Researcher: The target is a serine hydrolase family protein from Mesorhizobium: MTHFIILPGSGGSGPAHWQTRWESANPAMRRFQPSSWDLPDLTDWLAALEAAVIEAPEPPVLVAHSLSCLLVAHWQKISRRPVKAALLVGVPDPTAAVFPTYGMAFAKIPEGRLRFASLVVTSTNDPYGAPDYAEARAKQWGSGLAVIGPFGHINAESGLGDWPQGFALLDGLVSES

The starting design is a 63-residue minibinder: SPNRRVKIRIYRPADDPEKLEGNVFEYRRDPDTGKFRLSRVYSFNSADELEAAIEFAKELAAR

Computed backbone of the complex, before any changes:
Amino acid sequence: MTHFIILPGSGGSGPAHWQTRWESANPAMRRFQPSSWDLPDLTDWLAALEAAVIEAPEPPVLVAHSLSCLLVAHWQKISRRPVKAALLVGVPDPTAAVFPTYGMAFAKIPEGRLRFASLVVTSTNDPYGAPDYAEARAKQWGSGLAVIGPFGHINAESGLGDWPQGFALLDGLVSES
Amino acid sequence: SPNRRVKIRIYRPADDPEKLEGNVFEYRRDPDTGKFRLSRVYSFNSADELEAAIEFAKELAAR
Repeated sequence: MTHFIILPGSGGSGPAHWQTRWESANPAMRRFQPSSWDLPDLTDWLAALEAAVIEAPEPPVLVAHSLSCLLVAHWQKISRRPVKAALLVGVPDPTAAVFPTYGMAFAKIPEGRLRFASLVVTSTNDPYGAPDYAEARAKQWGSGLAVIGPFGHINAESGLGDWPQGFALLDGLVSES
Repeated sequence: SPNRRVKIRIYRPADDPEKLEGNVFEYRRDPDTGKFRLSRVYSFNSADELEAAIEFAKELAAR
């Protein structure tokens, strides 16, 4: 049975977020547990992700949003734990004006391809990361790319509900991994 | 083509089940590993687009 680790960005993805809706509906989906959602710390978040991956009974699928997309890149350079695939939603551009100061510890993104199959998912109007940034990042990571239309930062305010399109993207990623 | 696989998926979104949506998934063979990896996803969001999406998927698979 495939296990999924939900990786929210800062703030922890509240009750209306698609990650929370997926987690509530799917017993195989559980979020990792950093010490603080509101004051992200790279060392803390790396340890929390490592702990969640260790607890998985088989190589998990990572389901990341925003800041946690950068976390995955950092984590995979320092850990040898296997991962089946990663869905990377709303990858932020550290040079964007809206990129928060507390995220700057994550901003020095390691070079190189990710060790596992992955899909970058971007909207056409994400203030944190334009489509051309997301495409360039996908090339650097060796990820596939999906552009899903004008859904902003692909969060609770995006009006996605249970986000059936996103679940189909996840299924397409996992089915060939 | 031996280096490409293409799938089409069709669904009815929960917030508007009268609307038909779907995706064309393009998988490409990674030359370093020989495994297929998801490369690109193309979306469509109406039944009127379905025939065009199918023809696009056939053309993509033939590349």

How does it sit?

Modeller: All the structures and outcomes here are model predictions, untested by experiment. The binder's third strand pairs with a target strand, with S39 and V41 making backbone hydrogen bonds to target L145. Binder L38 and V41 lie against target L119, while binder Y11, F25 and Y27 cover the target helix running from P164 to E176. Binder K7, R9 and D30 form salt bridges with target E176, D171 and R113, respectively.

Researcher: The first round makes P13L and F25H in the binder. P13, in a loop, grazes target P164; F25, on the second strand, covers target A168, L169 and G172. Does it bind better?

Modeller: No, it is predicted to bind worse, and the starting design remains the current lead. No reliable pose emerges. Histidine may be too polar for that hydrophobic patch, though P13L could contribute.

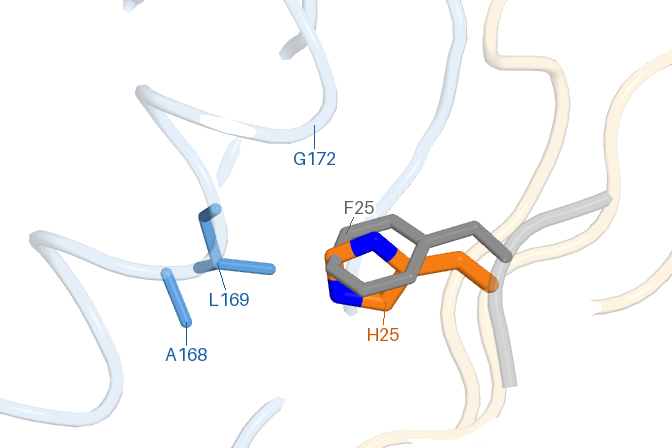
F25H beside target A168, L169 and G172, with the old side chain gray, the new one orange and target residues blue. The close-ups each come from a single predicted structure, whose polar contacts are dashed; the text counts only contacts that most of the models share.

Researcher: Binder L38 nestles against target L119 and L173. Is it correct that L38F outperforms the current lead?

Modeller: No, it underperforms badly in the prediction and has no dependable placement. Phenylalanine is also hydrophobic, so its larger, rigid shape is the likely problem.

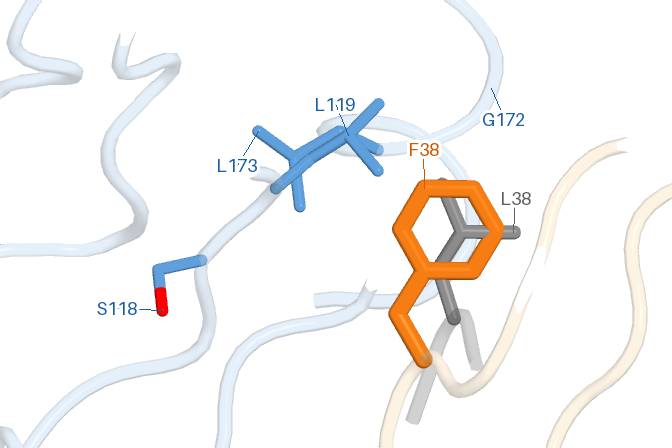
L38F with target S118, L119, G172 and L173.

Researcher: Binder D30 pairs with target R113. Tell me what D30N does to affinity.

Modeller: It leaves predicted affinity about unchanged and isn't kept. Neutral asparagine loses the salt bridge, which seems dispensable. Elsewhere, binder G22 and N23 replace S43 in hydrogen bonding to target Q165.

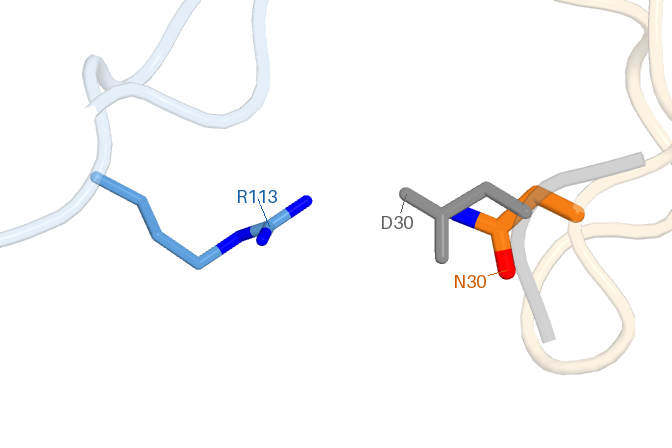
D30N with target R113.

Researcher: Binder Y27 touches target G172 and E176 and hydrogen bonds to the G172 backbone; binder F36 brushes E176. Evaluate Y27W with F36M: better, worse or equivalent?

Modeller: A far worse binder, as modelled, with no trustworthy pose. Tryptophan is bulkier and lacks tyrosine's hydroxyl, which may spoil the fit against the helix, but the two edits aren't separated.

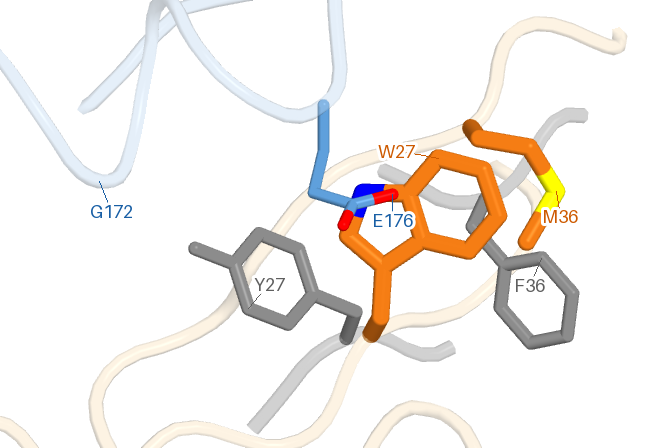
Y27W and F36M, laid onto the earlier design's pose, with target G172 and E176.

Researcher: On the binder's second strand, N23 only skims target Q165, A168 and L169. Summarise the binding consequence of N23L.

Modeller: Enhanced binding is predicted, and this becomes the current lead. Leucine settles against those same residues, probably because a nonpolar side chain suits this helix face better than an amide. The gain comes despite binder F25 losing contact with target A168, and binder S43 its hydrogen bond to target Q165.

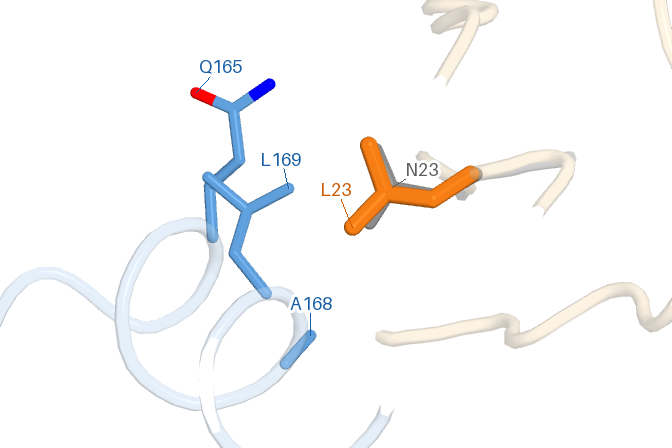
N23L with target Q165, A168 and L169.

Researcher: Binder R9 forms a salt bridge with target D171, and L38 meets target L119 and L173. Is R9W with L38Y likely to make the binder stickier?

Modeller: No, it is expected to be far less sticky, and its placement is uncertain. An aromatic ring at 38 was damaging alone, so tyrosine could explain this without any effect from R9W.

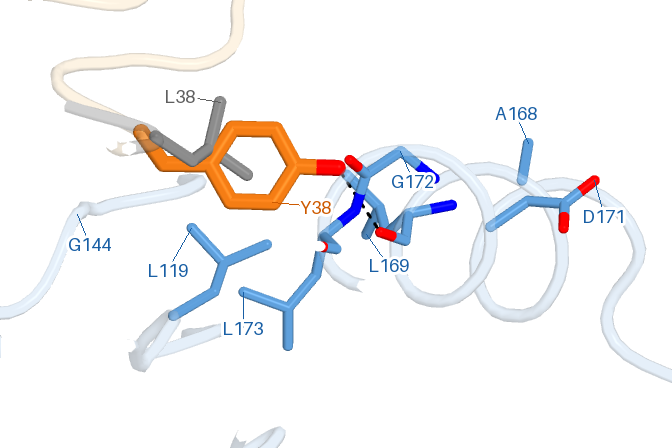
L38Y with nearby target residues, including L119, L169 and L173.

Researcher: Binder R5 has no stable target contact, while L38 still sits on target L119 and L173. Is binding better with R5K and L38R?

Modeller: No, the prediction is far worse, without a reliable pose. R5K is conservative, so I suspect the cost of putting a long, charged arginine among leucines, though it isn't isolated.

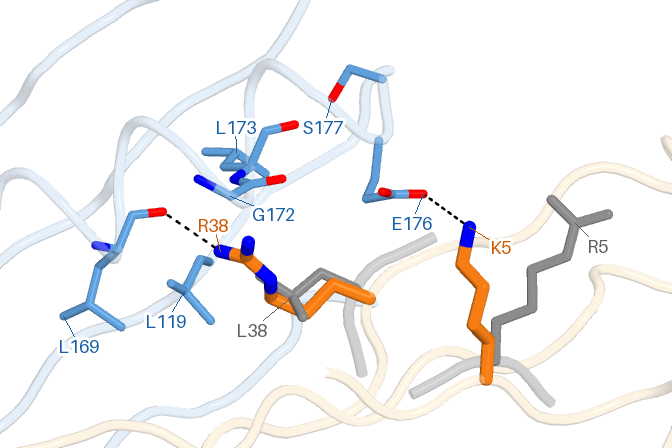
L38R and R5K with target residues including L119, L173 and E176.

Researcher: In the current lead, third-strand F36 makes no lasting target contact. Is it correct that F36N outperforms it?

Modeller: No, computed performance is on par, so F36 stays. Asparagine just grazes target E176, suggesting that this position contributes little.

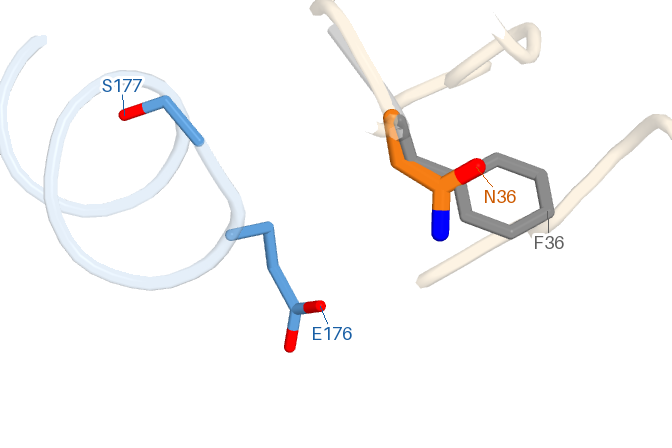
F36N with target E176 and S177.

Researcher: Binder R9 lies against target D171, pairing with its charge. What does R9E do to affinity?

Modeller: It leaves modelled affinity about the same and isn't carried forward. Glutamate touches target A168 and D171, bringing like charges together. However, binder K7 gains a salt bridge to D171, which may compensate.

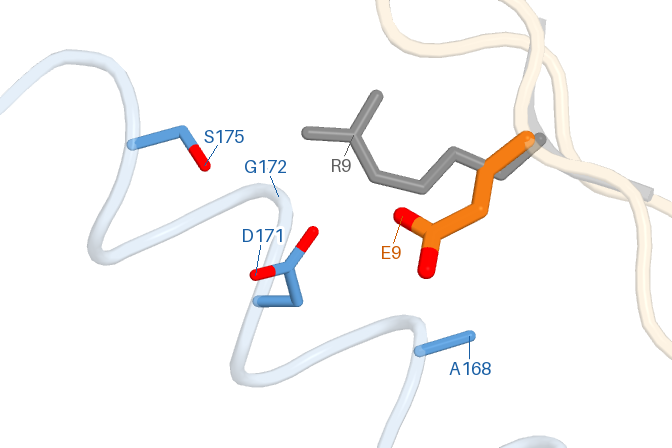
R9E with target A168, D171, G172 and S175.

Researcher: Binder R37 rests on target A117, near the similarly charged R113. Binder V41 touches target L119, A146 and L169 and bonds to the L145 backbone. Is R37F with V41L better, worse or equivalent?

Modeller: Far worse by prediction, with no convincing pose. Leucine may crowd valine's space and disturb the strand pairing, which beta-branched valine generally favors. R37F could also be responsible.

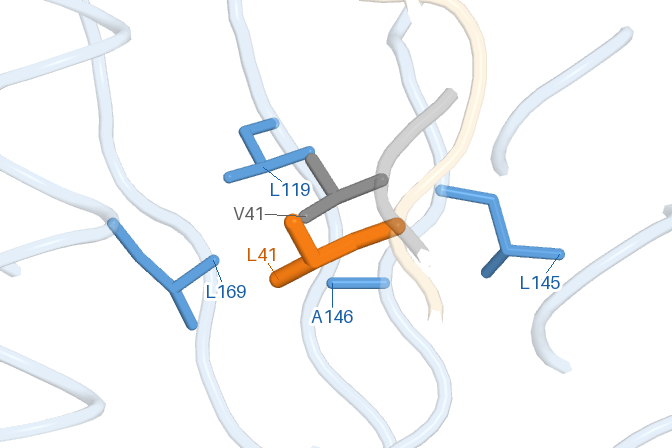
V41L with target L119, L145, A146 and L169.

Researcher: Y11, on the binder's first strand, now lies against target P164 and Q165; loop residue N45 has no consistent target contact. Summarise the consequence of Y11M with N45Q.

Modeller: Predicted binding is enhanced, so both join N23L in the current lead. M11 touches target Q165, while Q45 stays unengaged. Target R113 loses both its salt bridge with binder D30 and its closeness to binder R37. Flexible methionine may fit more easily, or reduced repulsion may help, but neither edit can take sole credit.

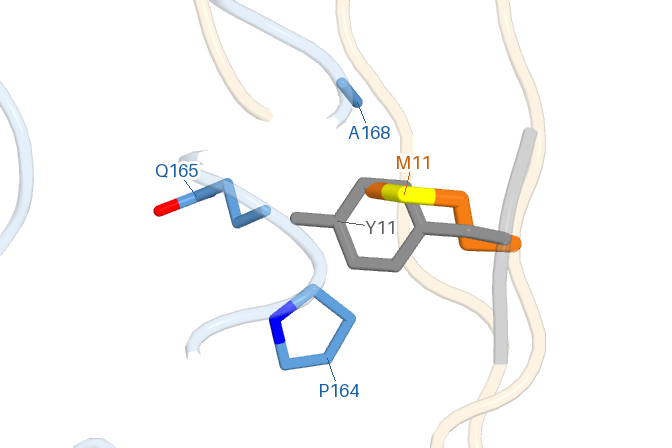
Y11M with target P164, Q165 and A168.

Researcher: Binder F44, on the third strand, and S46, in a loop, have no steady partners on the target. Are F44W and S46E likely to make it stickier?

Modeller: No, it is predicted to be less sticky. Neither new residue engages the target, but binder L23 loses contact with target L169. The effect may be indirect; the contacts don't show how it arises.

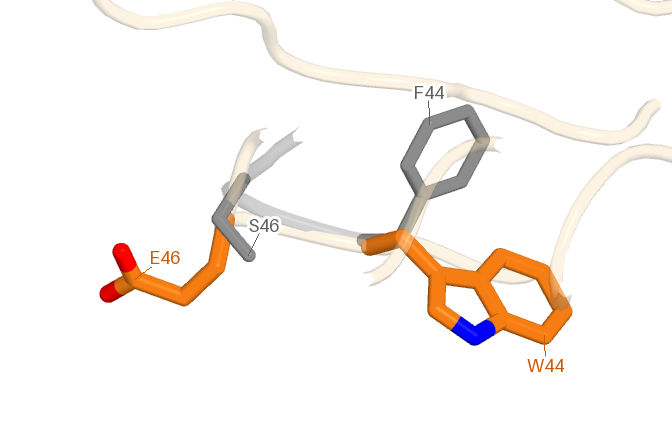
F44W and S46E, with no target residue close enough to draw.

Researcher: Binder R9 now touches target A168 and pairs with D171, while binder F25 covers target A168, L169 and G172. Does it bind better with R9E and F25Y?

Modeller: No, computed binding is far worse, and no pose is dependable. R9E alone was tolerated in an earlier round, which points toward F25Y. Its added hydroxyl may lack room or a partner on that patch.

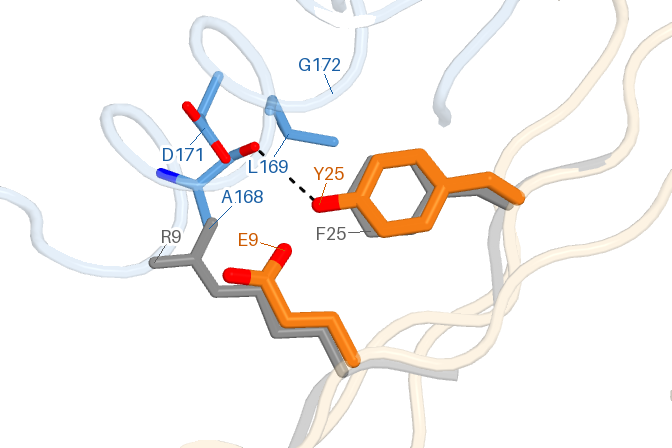
F25Y and R9E with target A168, L169, D171 and G172.

Researcher: F25K alone replaces that same ring over target A168, L169 and G172. Is it correct to say it outperforms the current lead?

Modeller: No, it is predicted to underperform by a wide margin and cannot be placed with confidence. Lysine probably sacrifices the ring's packing while bringing charge onto a nonpolar surface. The histidine and tyrosine variants also fit a dislike of polarity here.

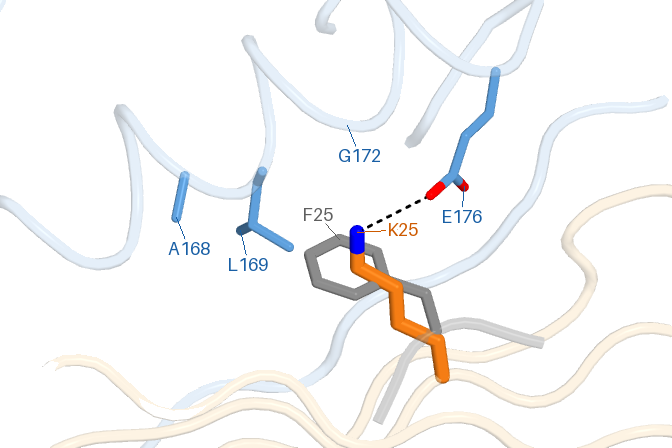
F25K with target A168, L169, G172 and E176.

Researcher: Binder D32 sits in a loop without lasting target contact. Tell me what D32K does to affinity.

Modeller: It leaves expected affinity essentially unchanged, and D32 stays. Lysine finds no partner on the target either, which probably explains why reversing the charge matters so little.

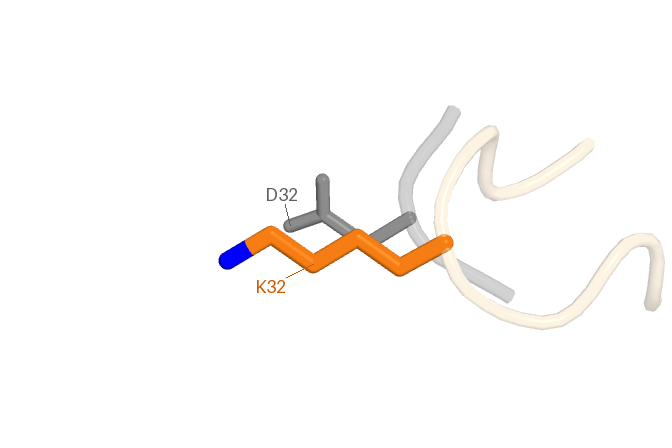
D32K, with no target residue near enough to show.

Researcher: Binder Y27 bonds to the target G172 backbone and touches E176; binder R40 leans on target L145. Evaluate Y27H with R40L.

Modeller: A far worse binder in the prediction, with its placement unresolved. Shorter histidine may miss tyrosine's hydrogen bond, consistent with the tryptophan variant. Both came with a second edit, though, and R40L may matter here.

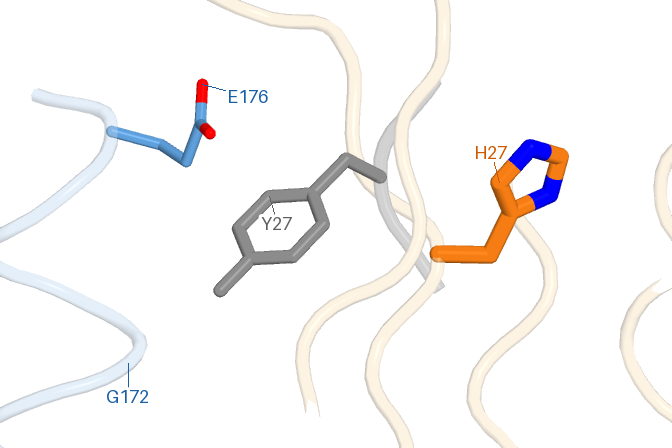
Y27H, laid onto the earlier design's pose, with target G172 and E176.

Researcher: Binder R9 meets target A168 and D171, and binder R40 lies along target L145. Summarise the consequence of R9Y with R40V.

Modeller: Greatly reduced binding is predicted, with no reliable pose. Position 9 tolerated glutamate, and both variants replacing R40 fare badly, so arginine's long reach over L145 may matter. A bulky ring at 9 could also be harmful.

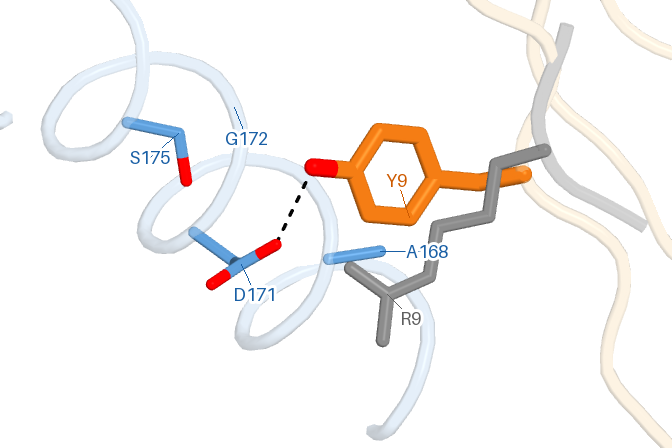
R9Y with target A168, D171, G172 and S175.

Researcher: Which design is best overall?

Modeller: The one carrying N23L, Y11M and N45Q. It is predicted to bind far better than the start, and its interface is modelled with confidence: SPNRRVKIRIMRPADDPEKLEGLVFEYRRDPDTGKFRLSRVYSFQSADELEAAIEFAKELAAR

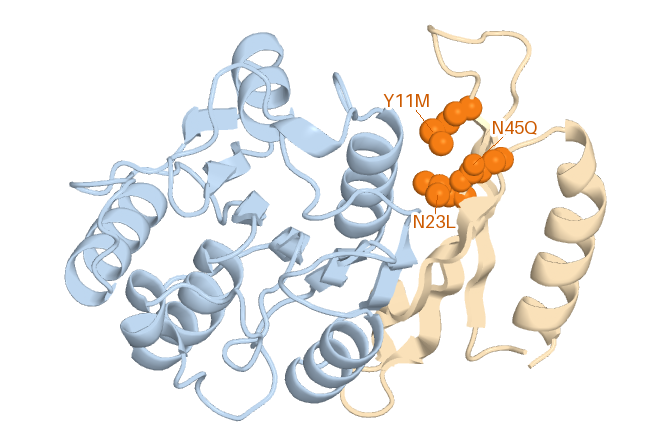
The whole final complex, with the target pale blue, the binder pale orange and side chains that differ from the start as orange spheres.

Researcher: What does this target want from a binder?

Modeller: The predictions favor a strand pairing with target L145 through binder S39 and V41, beside closely fitted hydrophobic side chains. They favor leucine at binder position 38 against target L119 and L173, with leucine at 23 and phenylalanine at 25 on the helix face around target A168 and L169. Paired edits give less direct support for keeping binder Y27, R40 and V41, and for M11 together with Q45.

The salt bridges from binder positions 9 and 30 each appear dispensable, and positions 32 and 36 tolerate the edits tried. The predictions argue against aromatic bulk at 38 and charge at 25, and probably also against charge at 38 or a polar ring at 25.